Target, a pyridoxamine 5'-phosphate oxidase family protein from Bacillales: MEPFDHWNIWKDVASQSFGFSFASVNPDGTPHVTPIGSLILSKDEPKGLYFQIFTSQMTRNLERNNRVCILAINSSKWFLLRSFLSRKFKTPPGVRLSGTVGEKRIATEDEIQSLKESLGLLGRFFKTGPGGLNIKYVREILFASVKPVYVGKLTKGLFE

Starting binder, a nanobody (VHH): QLQLQESGPGLVKPSETLSLTCTVSGGSKLFTRTFDGWIRQPPGKGLEWIGHISDSGNTEYEPSLENRVTISVDTSKNQFSLKLSSVTAADTAVYYCARVVFGNEVSHRGQGTLVTVSS

Structure prediction before any mutation:
Amino acid sequence: MEPFDHWNIWKDVASQSFGFSFASVNPDGTPHVTPIGSLILSKDEPKGLYFQIFTSQMTRNLERNNRVCILAINSSKWFLLRSFLSRKFKTPPGVRLSGTVGEKRIATEDEIQSLKESLGLLGRFFKTGPGGLNIKYVREILFASVKPVYVGKLTKGLFE
Amino acid sequence: QLQLQESGPGLVKPSETLSLTCTVSGGSKLFTRTFDGWIRQPPGKGLEWIGHISDSGNTEYEPSLENRVTISVDTSKNQFSLKLSSVTAADTAVYYCARVVFGNEVSHRGQGTLVTVSS
């Protein structure tokens, strides 16, 4: 599925995720999964970025193979409750965003502001420093494909 | 710096519609992972989530209010709104517009505006 088609829907589904699972490829071809909390998404284009912190194995993987798949699961309790009571998902309960990661660069003030807004109370404790809390550096992601999460009959008819 | 400011009438008669607007300034222009929404605090009680809306117009509402609430967004004016129909005295509260993250956590909010429902 082309990510530009229905980007507003995929962006909104992903934005309700507490965190993100980034799949990258190890040197031996096996999968590696890294939890990332700092993904932010473009409002109008199928792209995003994440802040490079706590990601040493993924960073090494990306130097050899810059492809990633990002799983985001809607963790909103109201979405889950409504879906349970109606026995149907109104929107997909998750999305897989696949694409390529660009080079490390310095974040803009707008990007840092967006991250701080997205972290809620945790954003008050973000700081730059040693030990992987480096919120100065980002890597961009250009999304090439989207695959909604389907759950049998609960998602029947959604974006199929 | 991100700022949110509520505007609208402070007094609404029972059975009528409460209507508020929030103006947003200083936030991120290009990227998002947040929603804009409304919360309220009835006298002597804790904060209650009303609902939120994305910049594309997709909404999520507190289920007990869903039949009475409409949240709308106007991105060209950097505004979003709340309409709550058929109000009663139980809807008297301080209403806050807010920037909302996953799990309905407020990352930023306005100063709040008291709305009283009274004959």

The site comprises target helices around Asn8–Gln16, Lys77–Arg82 and Asp110–Leu121, together with the Ile40–Ser42 strand and neighboring strands and loops. Numbering is sequential along each chain and follows no antibody scheme. All structures and binding effects are computed rather than measured. Each trial mutates the working design, the best binder so far, and is compared with it.

Trial 1, Thr59 to Phe, is predicted to be strongly affinity-reducing. Thr59, in CDR2, only grazes target Lys90, yet the mutant cannot be placed reliably on the target. The ring may be too bulky here, though the contacts do not establish this.

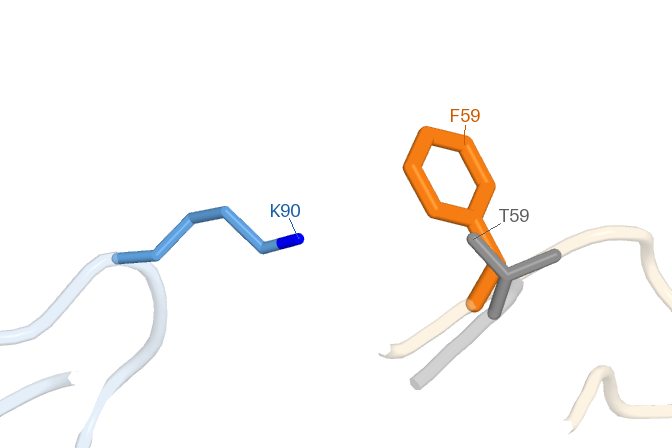
Thr59 to Phe, with the old side chain in gray, the new one in orange and target Lys90 in blue. Each close-up shows one of several predicted models, with close polar atoms joined by dashes; the discussion ignores those that don't recur across predictions.

Introduced in trial 2, Leu30 to Asp severely compromises predicted affinity. The backbone of this CDR1 residue hydrogen-bonds to target Lys43 and Asp110, whereas the mutant has no well-defined binding mode. Repulsion between the new carboxylate and Asp110 is a plausible cause.

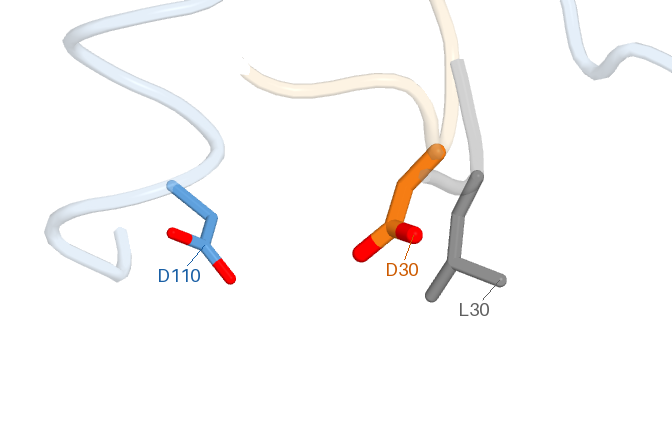
Leu30 to Asp, beside target Asp110.

Following Phe31 to Tyr in trial 3, predicted affinity increases. In CDR1, Phe31 lies against target Ile40, Leu41, Ser42, Leu49 and Glu111, with a backbone hydrogen bond to Ser114. Tyrosine keeps these and also reaches target Gly48, suggesting that the longer side chain fills this partly polar pocket better. Elsewhere, binder Ser28 gains a hydrogen bond to target Glu117, and binder Asn104 meets target Lys77. Tyr31 enters the working design.

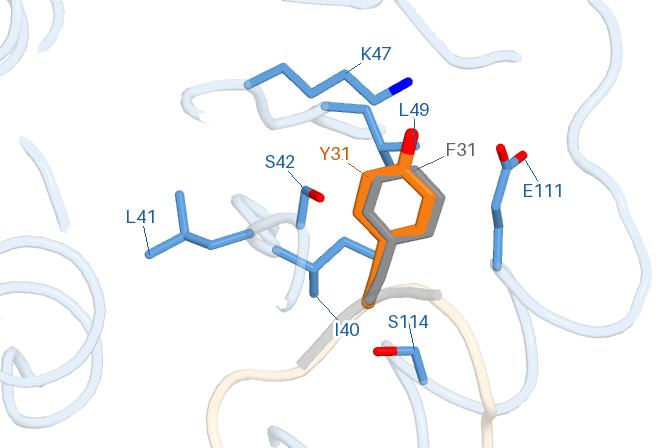
Phe31 to Tyr, among target Ile40, Leu41, Ser42, Lys47, Leu49, Glu111 and Ser114.

The computed binding outcome of trial 4, Phe35 to Met, is a loss. This CDR1 ring covers target Asp12, Ser15 and Gln16. Methionine gives up Ser15, and binder Tyr31 loses its contacts with target Gly48 and Ser114. A flat ring probably fits this helix face better than a flexible chain.

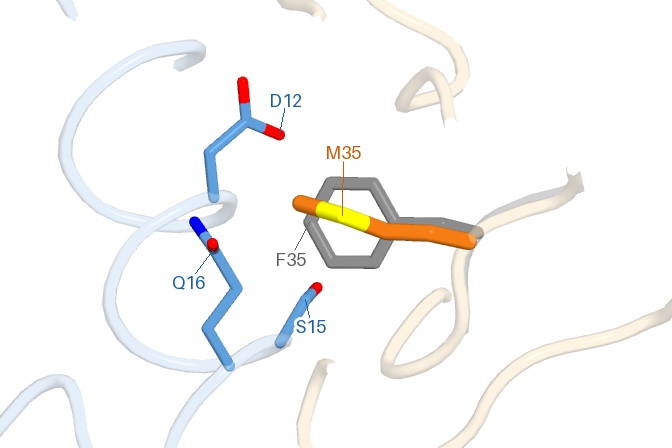
Phe35 to Met, against target Asp12, Ser15 and Gln16.

In trial 5, the predicted effect of Arg33 to Gly with Ser54 to Glu is a large reduction in binding. Arg33, in CDR1, contacts target Ser15, Phe20 and Ser118 and hydrogen-bonds to the backbone of Ser17, Phe18, Gly37 and Leu39. Ser54, in CDR2, hydrogen-bonds to target Asp12. No dependable complex emerges for the mutant. Removing the arginine side chain and placing an acid beside Asp12 could each be responsible.

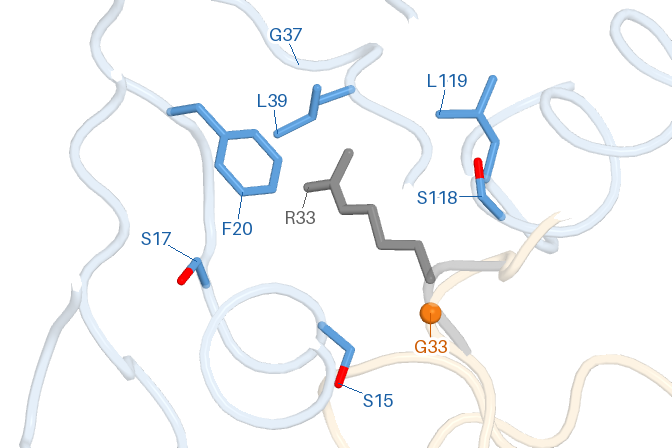
Arg33 to Gly, with target Ser15, Ser17, Phe20, Gly37, Leu39 and Ser118.

Once Phe35 to Met and Asn104 to Asp are in the sequence, in trial 6, affinity is expected to be far lower. Met35 retains only target Gln16. In CDR3, Asp104 stays against target Lys77 and adds a hydrogen bond to its backbone. The drop exceeds that for Met35 alone, implicating the aspartate in this combination, although its contacts do not show why.

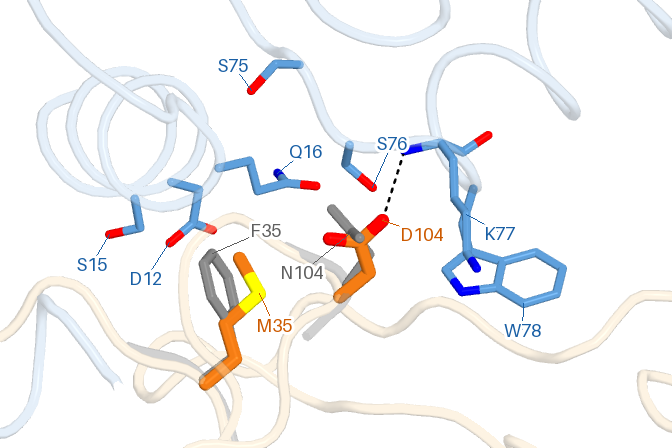
Asn104 to Asp and Phe35 to Met, with target Asp12, Ser15, Gln16 and Ser75–Trp78.

Trial 7, Glu60 to Asp with Arg99 to Lys, is computed to be affinity-reducing. Either acid at CDR2 position 60 forms a salt bridge with target Arg82. In CDR3, however, Arg99 pairs with target Glu117, while the shorter lysine finds no stable partner. That lost bridge is the likelier cause, though this trial does not separate the mutations.

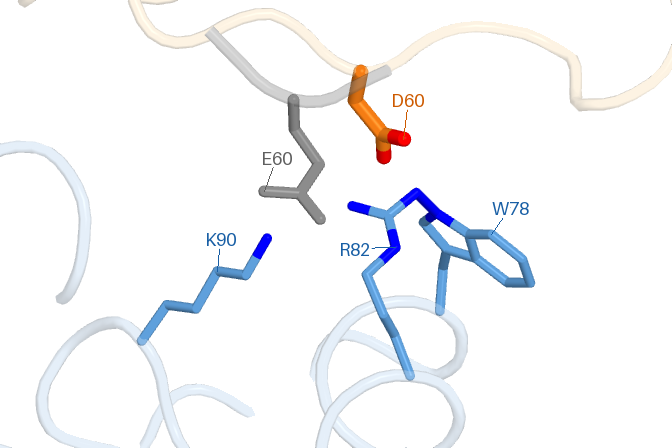
Glu60 to Asp, near target Trp78, Arg82 and Lys90.

Introduced together in trial 8, Tyr31 to His and Ser56 to Leu greatly compromise modelled affinity. Tyr31 occupies the pocket by target Ile40 and Leu49, and Ser56, in CDR2, hydrogen-bonds to target Asn8 and Lys11. The mutant's placement is uncertain. Histidine is smaller and more polar than tyrosine, and leucine lacks serine's hydroxyl, so either may contribute.

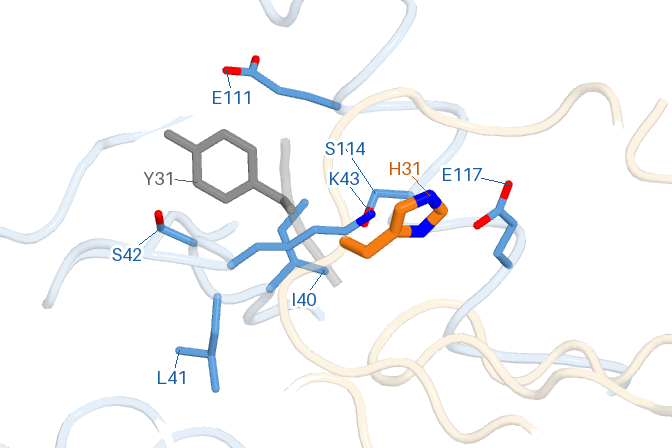
Tyr31 to His, laid onto the earlier design's pose, with target Ile40–Lys43, Glu111, Ser114 and Glu117.

Following Arg33 to Val in trial 9, predicted affinity decreases. Valine contacts target Lys11, Ser15 and Leu41 and pairs with the Leu41 backbone, but its side chain cannot replace arginine's hydrogen bonds. Binder Ser28 and Leu30 also lose their backbone bonds to target Lys43, suggesting that Arg33 helps position CDR1 as a whole.

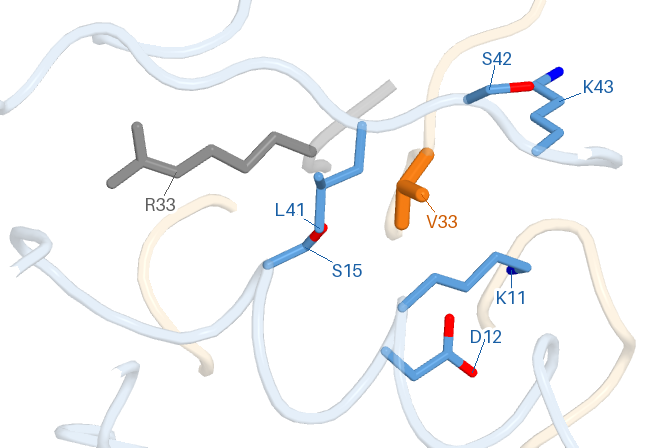
Arg33 to Val, with the old binder laid onto the new pose, near target Lys11, Asp12, Ser15 and Leu41–Lys43.

The predicted binding outcome of trial 10, Leu30 to Asn with Gly103 to Thr, is a loss. Asn30 keeps the backbone bond to target Lys43 but not that to Asp110. CDR3 position 103 trades marginal contact with target Gln16 and Ser76 for marginal contact with Phe18. Other CDR3 residues gain contacts at target Gly120 and Leu121, while binder Leu2 and Ser28 lose contacts with target Glu117. Neither mutation can be singled out.

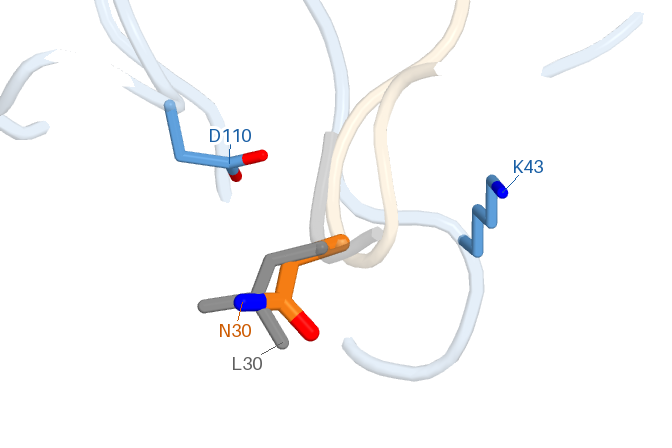
Leu30 to Asn, with target Lys43 and Asp110.

In trial 11, the computed effect of Thr59 to Pro on binding is about neutral. The faint contact with target Lys90 disappears at little cost, so the earlier phenylalanine result more likely reflects bulk than a need for threonine. The working design keeps Thr59.

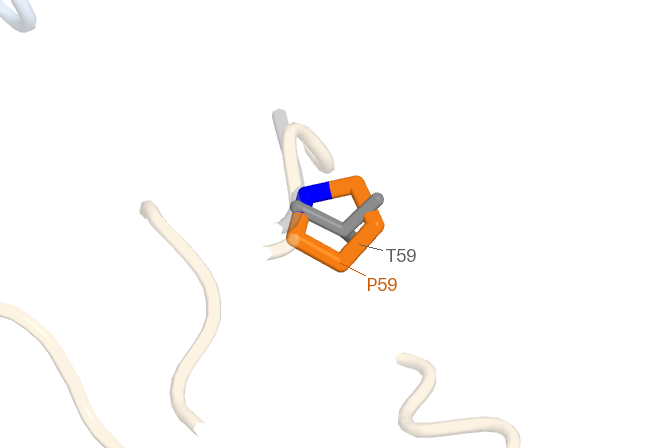
Thr59 to Pro, with no target residue close enough to be drawn.

With Tyr31 to Met in the sequence, in trial 12, affinity is expected to be lower. Methionine preserves most pocket contacts but loses target Glu111, and binder Ser28 and Lys29 lose backbone bonds to target Lys43 and Asp110, respectively. A large aromatic side chain may brace the loop better.

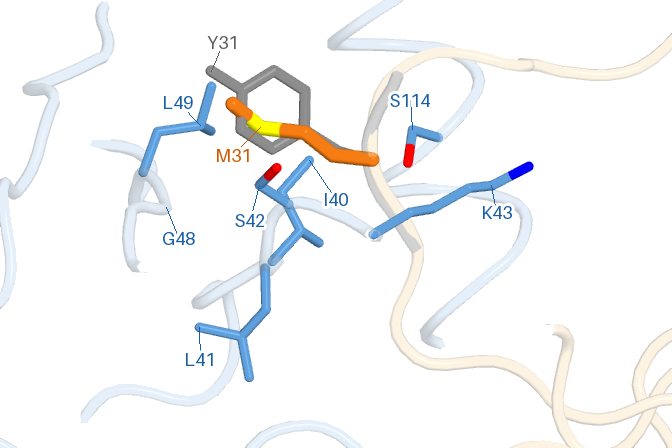
Tyr31 to Met, among target Ile40–Lys43, Gly48, Leu49 and Ser114.

Trial 13, Asp55 to Glu, is predicted to be affinity-reducing. Asp55, in CDR2, forms a salt bridge with target Lys11 and rests on Lys43, despite the like charge of Asp12 nearby. Glutamate loses the bridge and only brushes Lys43. With charge unchanged, side-chain length appears to be the constraint.

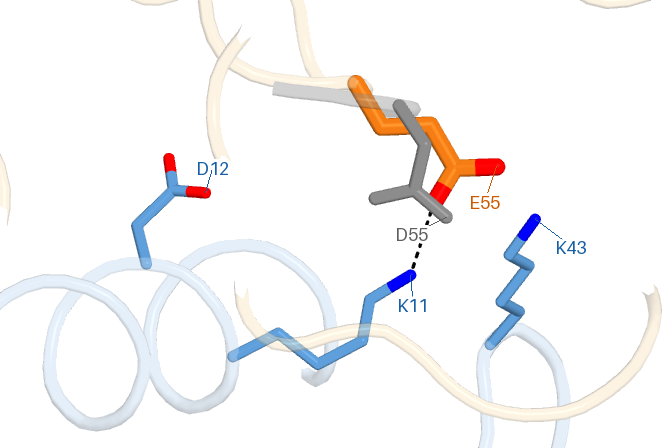
Asp55 to Glu, near target Lys11, Asp12 and Lys43.

Introduced in trial 14, Lys29 to Tyr improves predicted affinity. This CDR1 lysine binds target Lys43 and Asp110 through its backbone alone. Tyrosine keeps the Lys43 bond, lies along target Asp110, Gln113, Ser114 and Glu117, and hydrogen-bonds to Glu117. Covering this helix with a polar-tipped ring apparently outweighs the contacts that binder Ser28 gives up. Tyr29 joins Tyr31 in the working design.

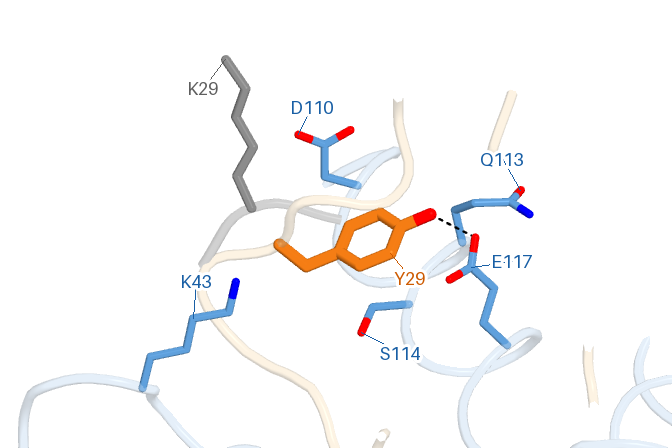
Lys29 to Tyr, with target Lys43, Asp110, Gln113, Ser114 and Glu117.

Following Phe102 to Tyr in trial 15, predicted affinity is roughly maintained. Both rings at this CDR3 position rest on target Phe18 and Leu119. Tyrosine adds a hydrogen bond to the Leu119 backbone without evident benefit and is not retained.

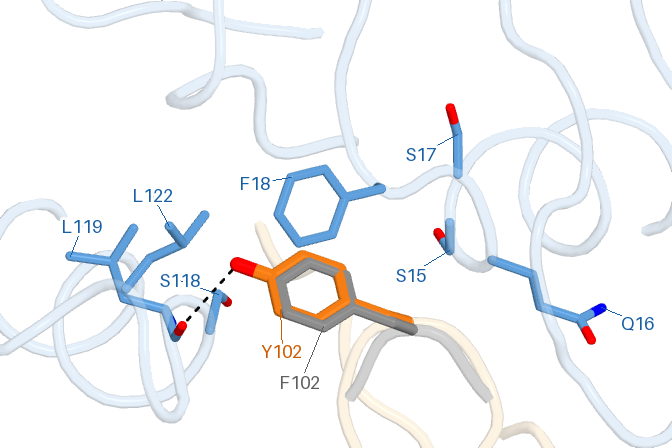
Phe102 to Tyr, near target Ser15–Phe18, Ser118, Leu119 and Leu122.

The modelled binding outcome of trial 16, Phe102 to Gly, is essentially no change. Glycine gives up the packing against target Phe18 and Leu119 and merely skims Ser15 and Gln16, so the ring seems to contribute little overall. The working design stays as it is.

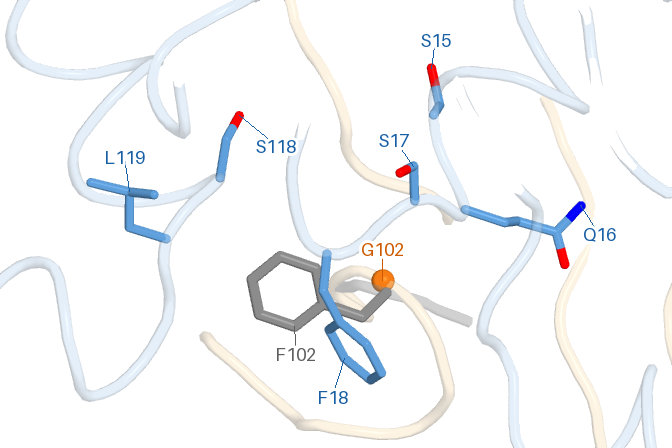
Phe102 to Gly, near target Ser15–Phe18, Ser118 and Leu119.

In trial 17, the predicted effect of Glu60 to Asp on binding is about neutral. Glu60 now only grazes target Trp78, Phe79 and Arg82. Aspartate forms a salt bridge with Arg82, while binder Pro63 loses contact with target Leu81 and Leu85. The mutation is not kept, but its tolerance points to Lys99 as the liability in trial 7, albeit in a different background.

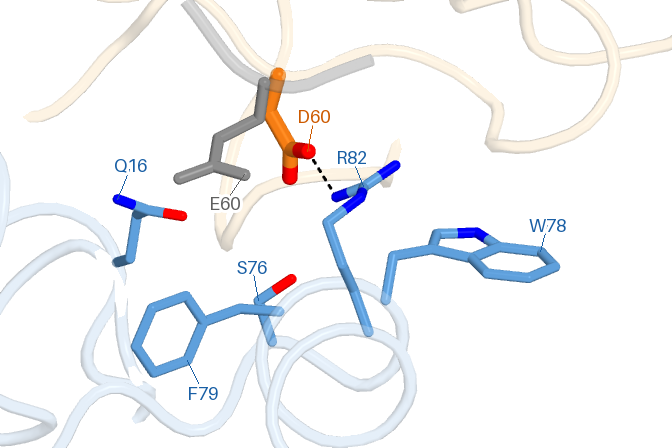
Glu60 to Asp, with target Gln16, Ser76, Trp78, Phe79 and Arg82.

Once Leu30 to Lys and Phe102 to Asn are in the sequence, in trial 18, affinity is expected to be higher. Lys30 preserves the backbone pairing with target Lys43, and Asn102 keeps target Phe18 but loses Leu119. These contacts do not explain the gain. A positive charge near target Asp110 would fit the opposite result with Asp30, but neither mutation is tested alone. Both are carried forward.

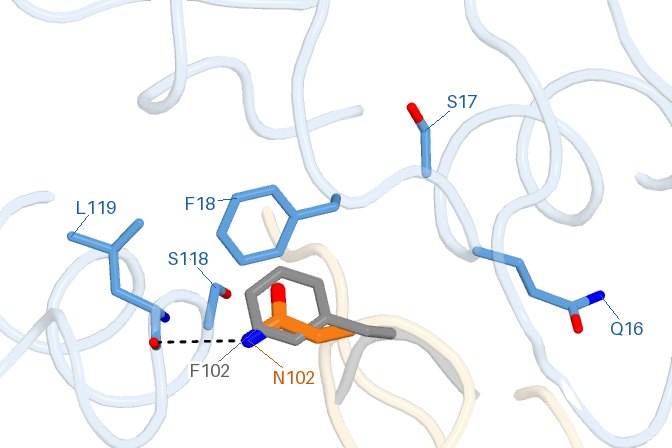
Phe102 to Asn, near target Gln16–Phe18, Ser118 and Leu119.

The best design overall carries Tyr29, Lys30, Tyr31 and Asn102. Its interface is modelled with confidence, and it is predicted to bind far better than the starting nanobody.

Final binder: QLQLQESGPGLVKPSETLSLTCTVSGGSYKYTRTFDGWIRQPPGKGLEWIGHISDSGNTEYEPSLENRVTISVDTSKNQFSLKLSSVTAADTAVYYCARVVNGNEVSHRGQGTLVTVSS

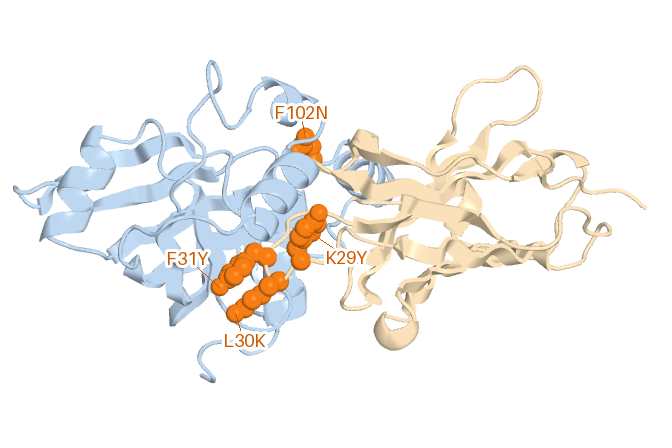
The final complex, with the target in pale blue, the binder in pale orange and side chains that differ from the start as orange spheres.

The predictions favor an interface built on CDR1: tyrosine at 29 along the target's Asp110–Glu117 helix, tyrosine at 31 in the pocket by target Ile40 and Leu49, arginine at 33 to bond with the target backbone, and phenylalanine at 35 over target Asp12–Gln16. They also favor keeping the salt bridge from binder Asp55 to target Lys11 and, less directly, that from binder Arg99 to target Glu117. Support for lysine at 30 and small polar residues at 54 and 56 comes only from paired mutations. Binder position 102 accepts widely different side chains, and position 60 accepts either acid. The predictions argue against an acid at 30, methionine at 31 or 35, a small residue at 33, a longer acid at 55 and a bulky ring at 59.